The target was a DUSAM domain-containing protein from Cystobacterineae.

Target sequence (possibly one domain of the protein): MEPRDATLDALWNQLWELEQLVHRGGDLELTGDVRNLLLRAAPTVALGEAEAMAALLSVEGAIELLGKIRARVREGSHRLGNALHRMYRLQEQGKLDEARQQMRDLLSVEVVPLYREIAEGELEKMEGAS

Starting nanobody, numbered sequentially rather than by an antibody scheme: QVQLQESGGGLVQAGGSLRLSCAASGTISNVLAMGWYRQAPGKERELVASIFSSRNTSYADSVKGRFTISRDNAKNTVYLQMNSLKPEDTAVYYCAVIARVGSSTTNTRDYWGQGTQVTVSS

Computed backbone of the complex, before any changes:
Amino acid sequence: MEPRDATLDALWNQLWELEQLVHRGGDLELTGDVRNLLLRAAPTVALGEAEAMAALLSVEGAIELLGKIRARVREGSHRLGNALHRMYRLQEQGKLDEARQQMRDLLSVEVVPLYREIAEGELEKMEGAS
Amino acid sequence: QVQLQESGGGLVQAGGSLRLSCAASGTISNVLAMGWYRQAPGKERELVASIFSSRNTSYADSVKGRFTISRDNAKNTVYLQMNSLKPEDTAVYYCAVIARVGSSTTNTRDYWGQGTQVTVSS
């Protein structure tokens, strides 16, 4: 894990812990620490500062923001895993145009910057390898 | 160099439970995700569950609520707890690891186990 990825993993882990608290029926207290956590996390899933700040005007908004951030990470990881699996199989079969298409299809719907960077990196690796 | 070994498969009655384990031998650095795939006869391999290093998990719709993926980072091991098993869950289950490989660009590589048979009788 590169240092940037380790920092992101720590941030997303804190969100996971907060989500568990909410799911267990705990009261979310919108402290400065929680507010700062959600503001730092929003751009990691391509949510803008204005949207995040508007959500943080209330506890209910903060819970919705947390859910949206967590859903983007969850759904994005599922899409990435499926797309990479298909890409690896196609590469093994020598179907490189189809393998590149898996990454292009992913990029057509994926918003999470880390997951987009991975897909773009795989496309660059396959460039010219027809 | 890196080998993944699944265990815990077998024959079970519908409604029963199994717990799959996958241990990695060798060193895998920069693990992005670990997960379980399955392949039934005549079907394509499908993702069942995955867990990222941030403890973010993902599940196929057909197993949500019944299967739980977890990992033990100290043992470099991933588990799949399968409850309320159905005949439709019958398949060879494969452990997979996706890791980033060292370079200035972002690249990935997958590693696969040999698979373990899960058979759910009606």

Binding was never measured, and all structures and outcomes here were predicted computationally.

## Mutant 1

The replacements F52Y, I98A and R109N made predicted binding weaker than for the starting design. The binder's Phe52 (CDR2) had packed against target Ser77, Leu80 and Tyr115, while in CDR3, Ile98 had met target Leu84 and Arg109 had grazed target Tyr88. The mutant could not be placed reliably, so the cause remained unclear.

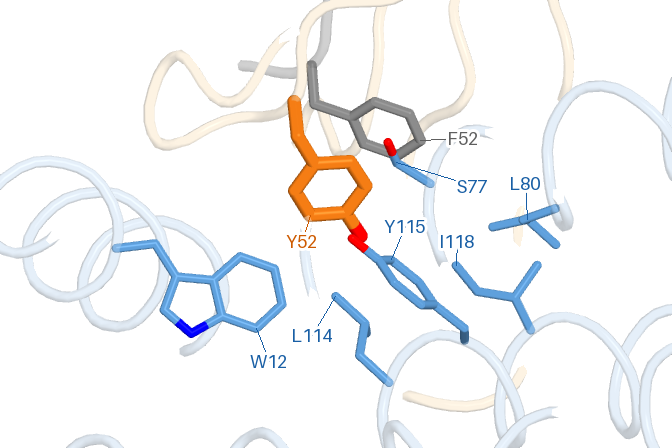
F52Y near target Ser77, Leu80 and Tyr115, with the old side chain gray, the new one orange and target residues blue. Each close-up shows one of several predicted models, with close polar atoms joined by dashes; only those that persist from model to model count as bonds in the text.

## Mutant 2

N30S, F52Y and N56Y together had a negative predicted effect. The binder's Asn30 (CDR1) had only brushed target Met1, but Asn56 (CDR2) had hydrogen-bonded to target Arg70, Ser77 and the Val73 backbone. A bulky tyrosine may not have suited that polar network, though no dependable complex emerged to show it.

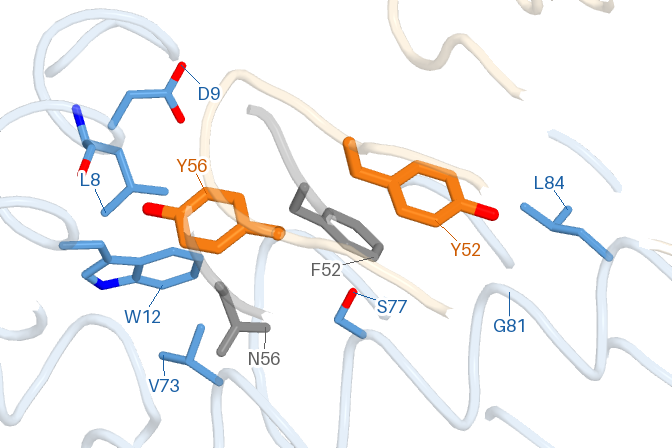
N56Y and F52Y with target residues including Trp12, Val73 and Ser77.

## Mutant 3

With S54N, S58I and R100N, predicted binding was weaker. The binder's Ser54 had rested against target Asp9 and Trp12, Ser58 had hydrogen-bonded to target His78, and Arg100 had formed a salt bridge with target Asp5. The binding mode became uncertain, and losing the hydroxyl at 58 or the charge at 100 could have contributed.

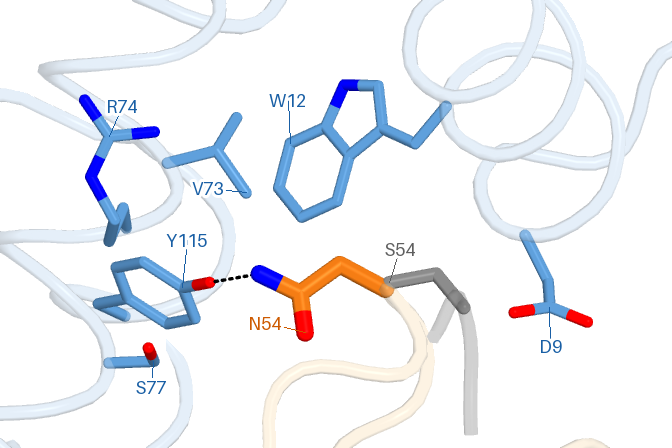
S54N near target Asp9, Trp12 and Val73.

## Mutant 4

S104T left predicted binding about the same. Neither side chain at this CDR3 position contacted the target consistently, so the added methyl group probably mattered little. The starting design remained the running best.

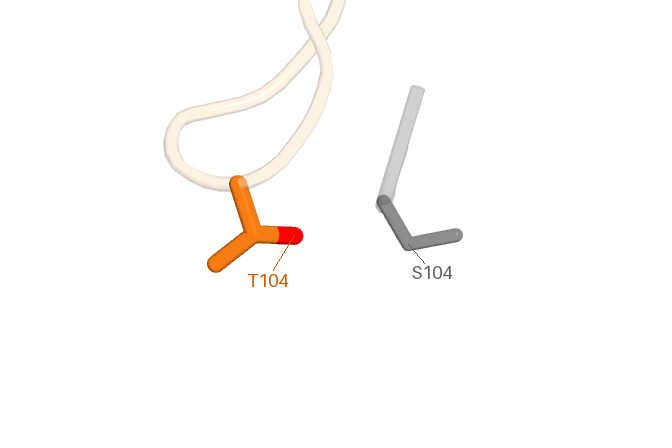
S104T, with the old binder laid onto the new pose and no target residue close enough to draw.

## Mutant 5

F52Y, S53A and N107K gave stronger predicted binding, and this mutant became the running best. The binder's Tyr52 kept the contact with target Ser77 and exchanged Leu80 and Tyr115 for His78. Ala53, lacking a hydroxyl, gave up the hydrogen bond to target Asp9. In CDR3, Lys107 packed against target Lys125, which the asparagine had only skimmed.

Elsewhere, the binder's Arg100 gained a contact with target Ile118, and Asp110 came near the like-charged target Glu92. Binder Asn56 let go of target Val73, and Ser58 lost its hydrogen bond to target His78. This suggested a shifted interface, for which no single replacement could be credited.

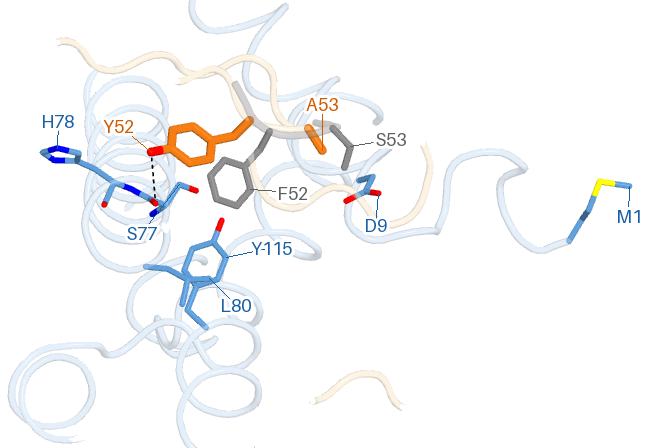
F52Y and S53A near target Asp9, Ser77, His78 and Leu80.

## Mutant 6

R55I alone had a strongly negative predicted effect. The binder's Arg55 (CDR2) had hydrogen-bonded to target Asn13 and lain against Trp16, and without it the model found no convincing arrangement. Isoleucine is short and has no side-chain hydrogen-bond donor, so arginine's reach and polar tip probably mattered.

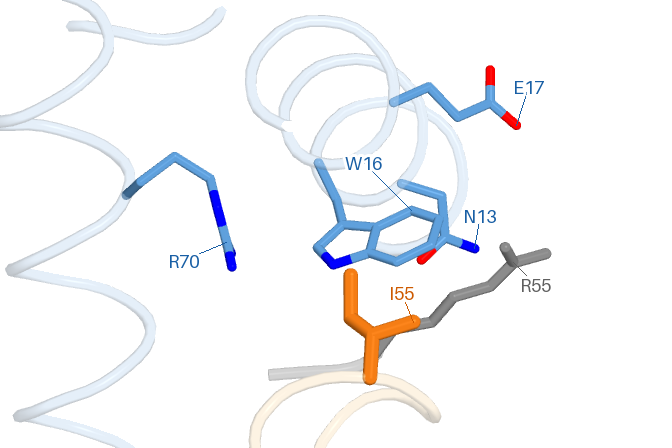
R55I near target Asn13, Trp16, Glu17 and Arg70.

## Mutant 7

Predicted binding was much weaker with S54K. In the running best, Ser54 sat against target Val73, whereas the lysine mutant had no well-defined position on the target. A long, charged side chain may have been hard to fit beside that hydrophobic residue.

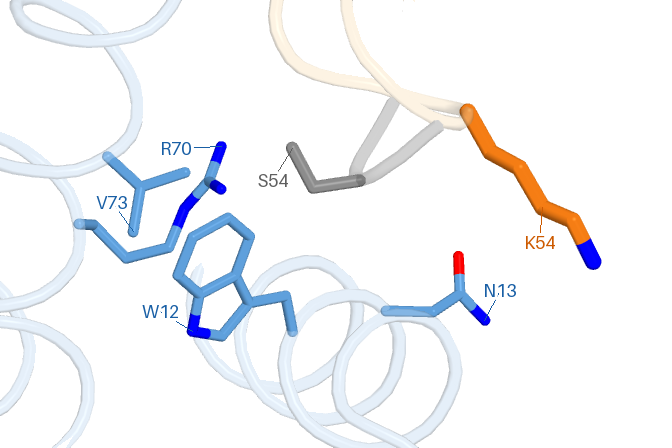
S54K laid onto the earlier design's pose, near target Trp12, Asn13, Arg70 and Val73.

## Mutant 8

Combining Y52T, R55E and T106S made predicted binding far weaker. The binder's Tyr52 had covered target Ser77 and His78, Thr106 (CDR3) had met target Glu117, and Arg55 had held target Asn13 and Trp16. No trustworthy complex was obtained. Given mutant 6, removing the arginine might have been enough, but the two smaller side chains could also have cost packing.

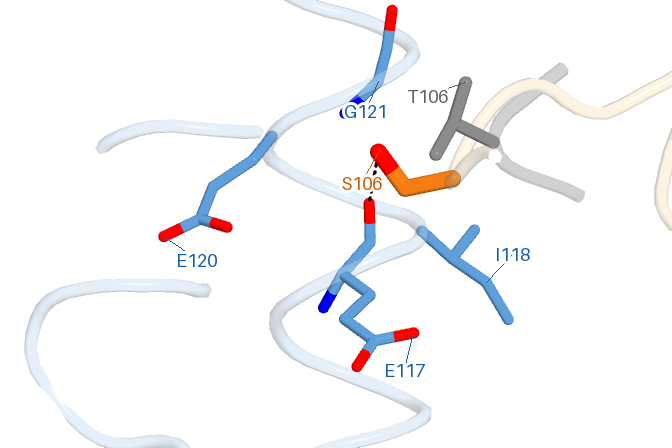
T106S near target Glu117, Ile118, Glu120 and Gly121.

## Mutant 9

D110E had a strongly positive predicted effect and was carried into the running best. Like the aspartate, this CDR3 glutamate packed against target Tyr88, formed a salt bridge with Arg89 and lay near the like-charged Glu92. The gains came elsewhere: binder Leu32 reached target Leu84, framework Tyr37 met target Arg89, and binder Ser50 hydrogen-bonded to target His85. The extra methylene may have let the binder settle better along this helix while keeping the salt bridge.

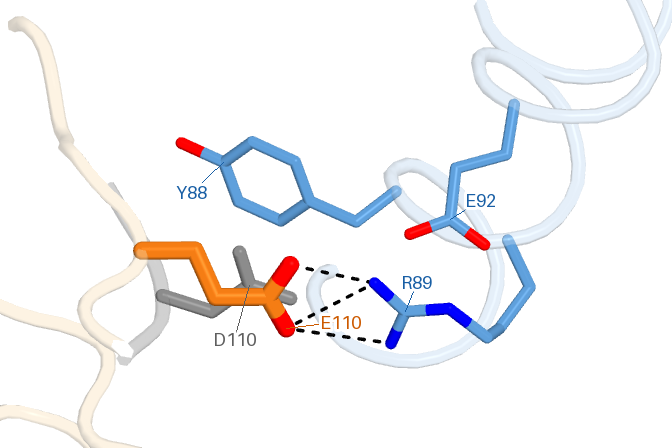
D110E near target Tyr88, Arg89 and Glu92.

## Mutant 10

V101E made no appreciable difference to predicted binding. This CDR3 position had no lasting target contact with either residue, so the new charge apparently found no partner.

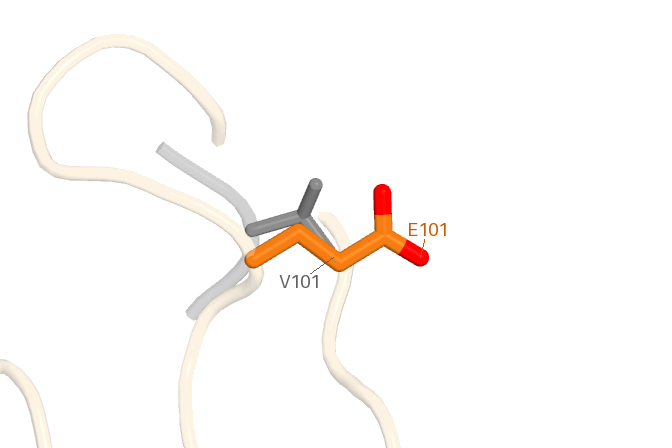
V101E, with no target residue close enough to draw.

## Mutant 11

The predicted effect of N56D, V101E and S104T was neutral. The binder's Asp56 still packed against target Arg74, but traded a hydrogen bond to that residue's backbone for one to target His78. Binder Glu101 grazed target Lys125, Thr104 lost serine's faint contact with target Asp5, and Lys107 gained a salt bridge with target Glu124. The new contacts brought no net benefit, and the running best stood.

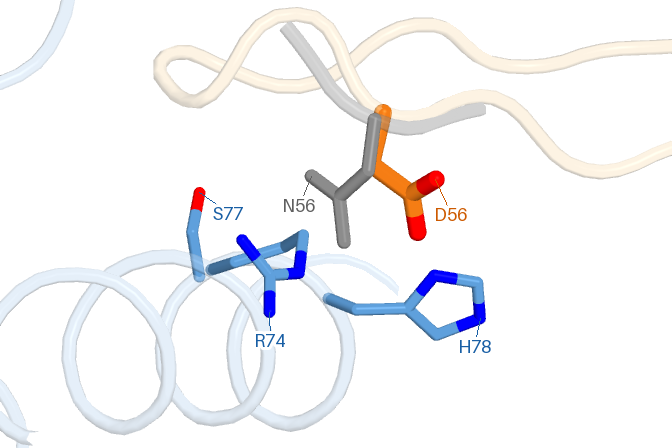
N56D near target Arg74, Ser77 and His78.

## Mutant 12

S104T, now tried alone on the running best, again left predicted binding essentially unchanged. The binder's serine had only just reached target Asp5, and threonine made no stable contact, so little seemed to be at stake.

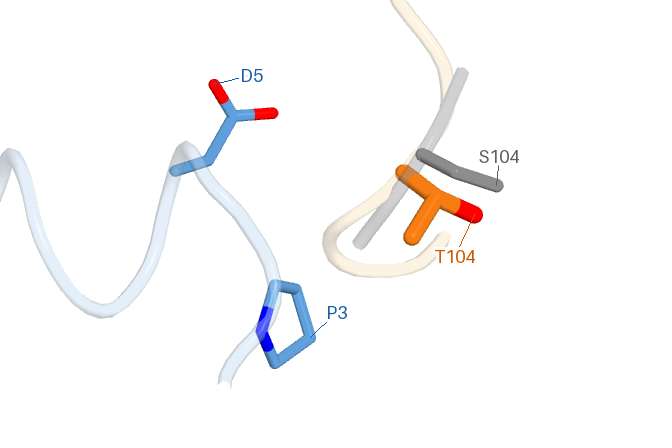
S104T near target Pro3 and Asp5.

## Mutant 13

Y52H led to weaker predicted binding. The binder's histidine packed against target Ser77, His78 and Gly81 as tyrosine had, but lost the hydrogen bond to Asn82. The bond from binder Ser50 to target His85 also disappeared. The shorter side chain probably could not match the reach of tyrosine's hydroxyl.

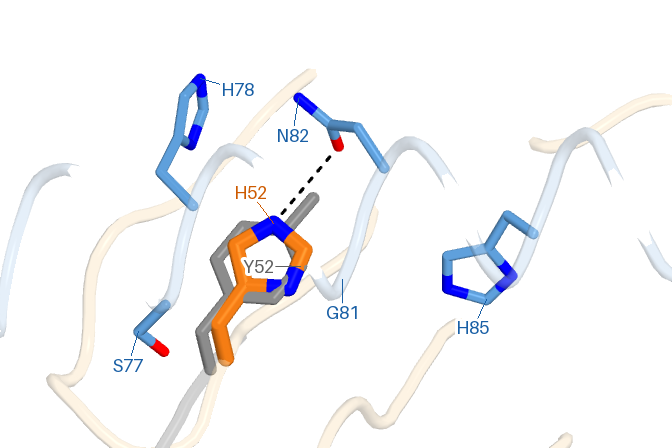
Y52H near target Ser77, His78, Gly81, Asn82 and His85.

## Mutant 14

Predicted binding held steady with S54A, N56D and S104T. The binder's Ala54 stayed against target Val73 and used its backbone to hydrogen-bond to target Ser77, which serine had also bonded to. Binder Asp56 again moved its hydrogen bond from target Arg74 to His78, and Thr104 brushed target Asp5. Small size thus seemed more important than a hydroxyl at position 54.

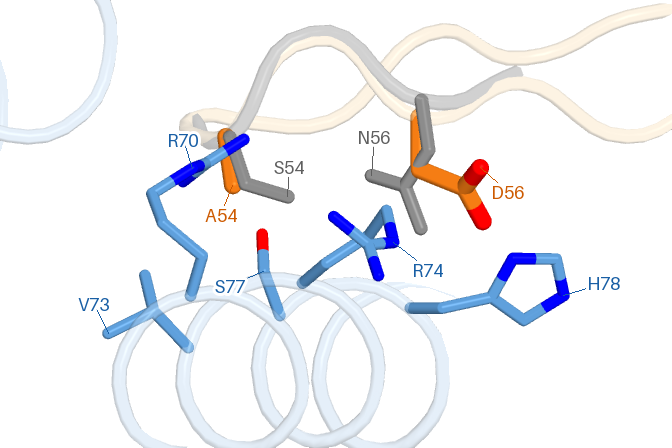
S54A and N56D near target Val73, Arg74, Ser77 and His78.

## Mutant 15

For L32V, S54L and I98V, the predicted effect was large and negative. The binder's Val32 (CDR1) kept target Leu80 and Leu84 but lost Ile118, and Val98 kept target Tyr88 but lost Leu84 and His85. Binder Leu54 left target Val73 and Ser77 and only grazed Asn13, while Ser50 lost its bond to target His85. Both shortened hydrophobic side chains and added bulk at 54 were plausible causes, but their shares could not be separated.

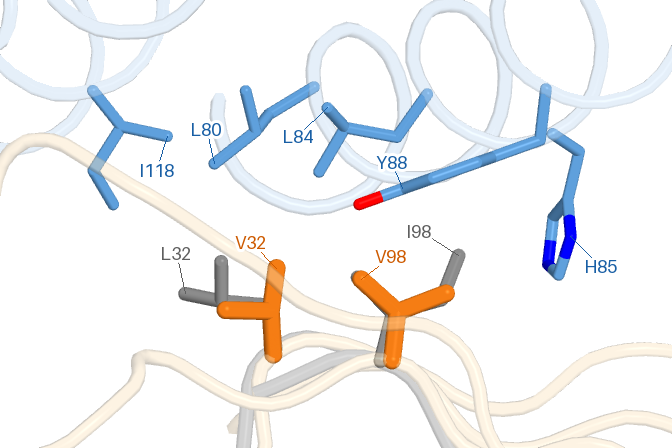
L32V and I98V near target Leu80, Leu84, His85, Tyr88 and Ile118.

## Mutant 16

I28L had no notable predicted effect. Neither isomer at this CDR1 position engaged the target steadily, and the replacement was not kept.

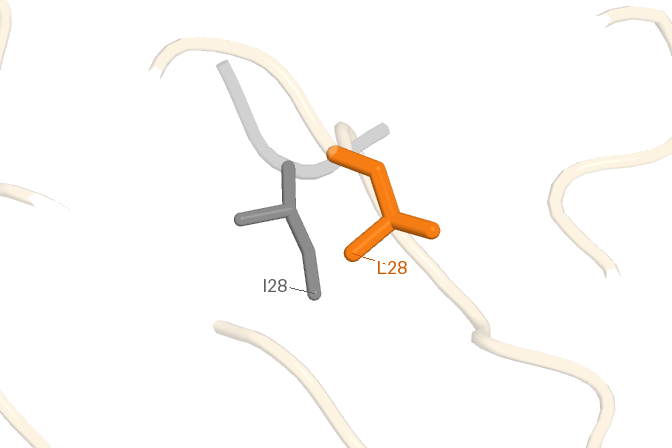
I28L, with no target residue close enough to draw.

## Final design and target preferences

The best design overall was mutant 9, carrying F52Y, S53A, N107K and D110E. Its modelled interface was confident, and its predicted binding was far stronger than at the start.

Final sequence: QVQLQESGGGLVQAGGSLRLSCAASGTISNVLAMGWYRQAPGKERELVASIYASRNTSYADSVKGRFTISRDNAKNTVYLQMNSLKPEDTAVYYCAVIARVGSSTTKTREYWGQGTQVTVSS

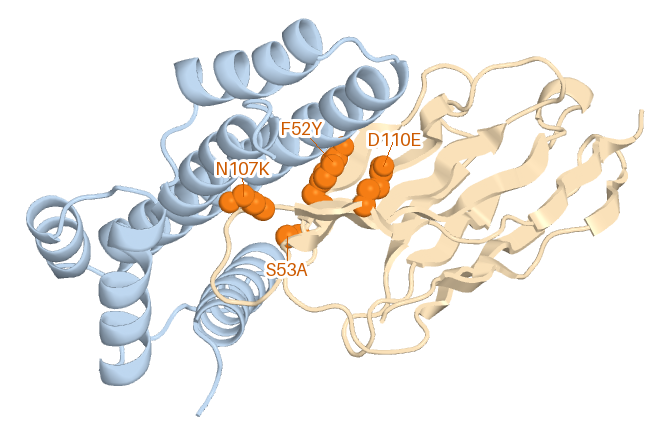
The final complex, with the target pale blue, the binder pale orange and side chains that differ from the start as orange spheres.

The predictions favored a binder that fitted hydrophobic side chains to the target's helices and flanked them with long polar ones. Single replacements gave the clearest evidence: Arg55 for target Asn13 and Trp16, Tyr52 for the surface from target Ser77 to Asn82, and glutamate over aspartate at 110 for target Tyr88 and Arg89. Position 54 appeared to need a small residue, serine or alanine, beside target Val73.

Combined replacements suggested keeping the binder's Leu32 and Ile98 at full size around target Leu84, and Arg100 opposite target Asp5. Binder Thr108, hydrogen-bonded to target Tyr88, Glu122 and Lys125, and Tyr37, against target His85 and Arg89, also supported the modelled interface but were never varied.

Binder position 56 tolerated asparagine or aspartate, and the replacements tried at 28, 101 and 104 offered no gain. The predictions argued for avoiding bulk at 54, loss of the arginine at 55 and a shorter side chain at 52, and probably also for leaving the hydrophobic contacts untrimmed.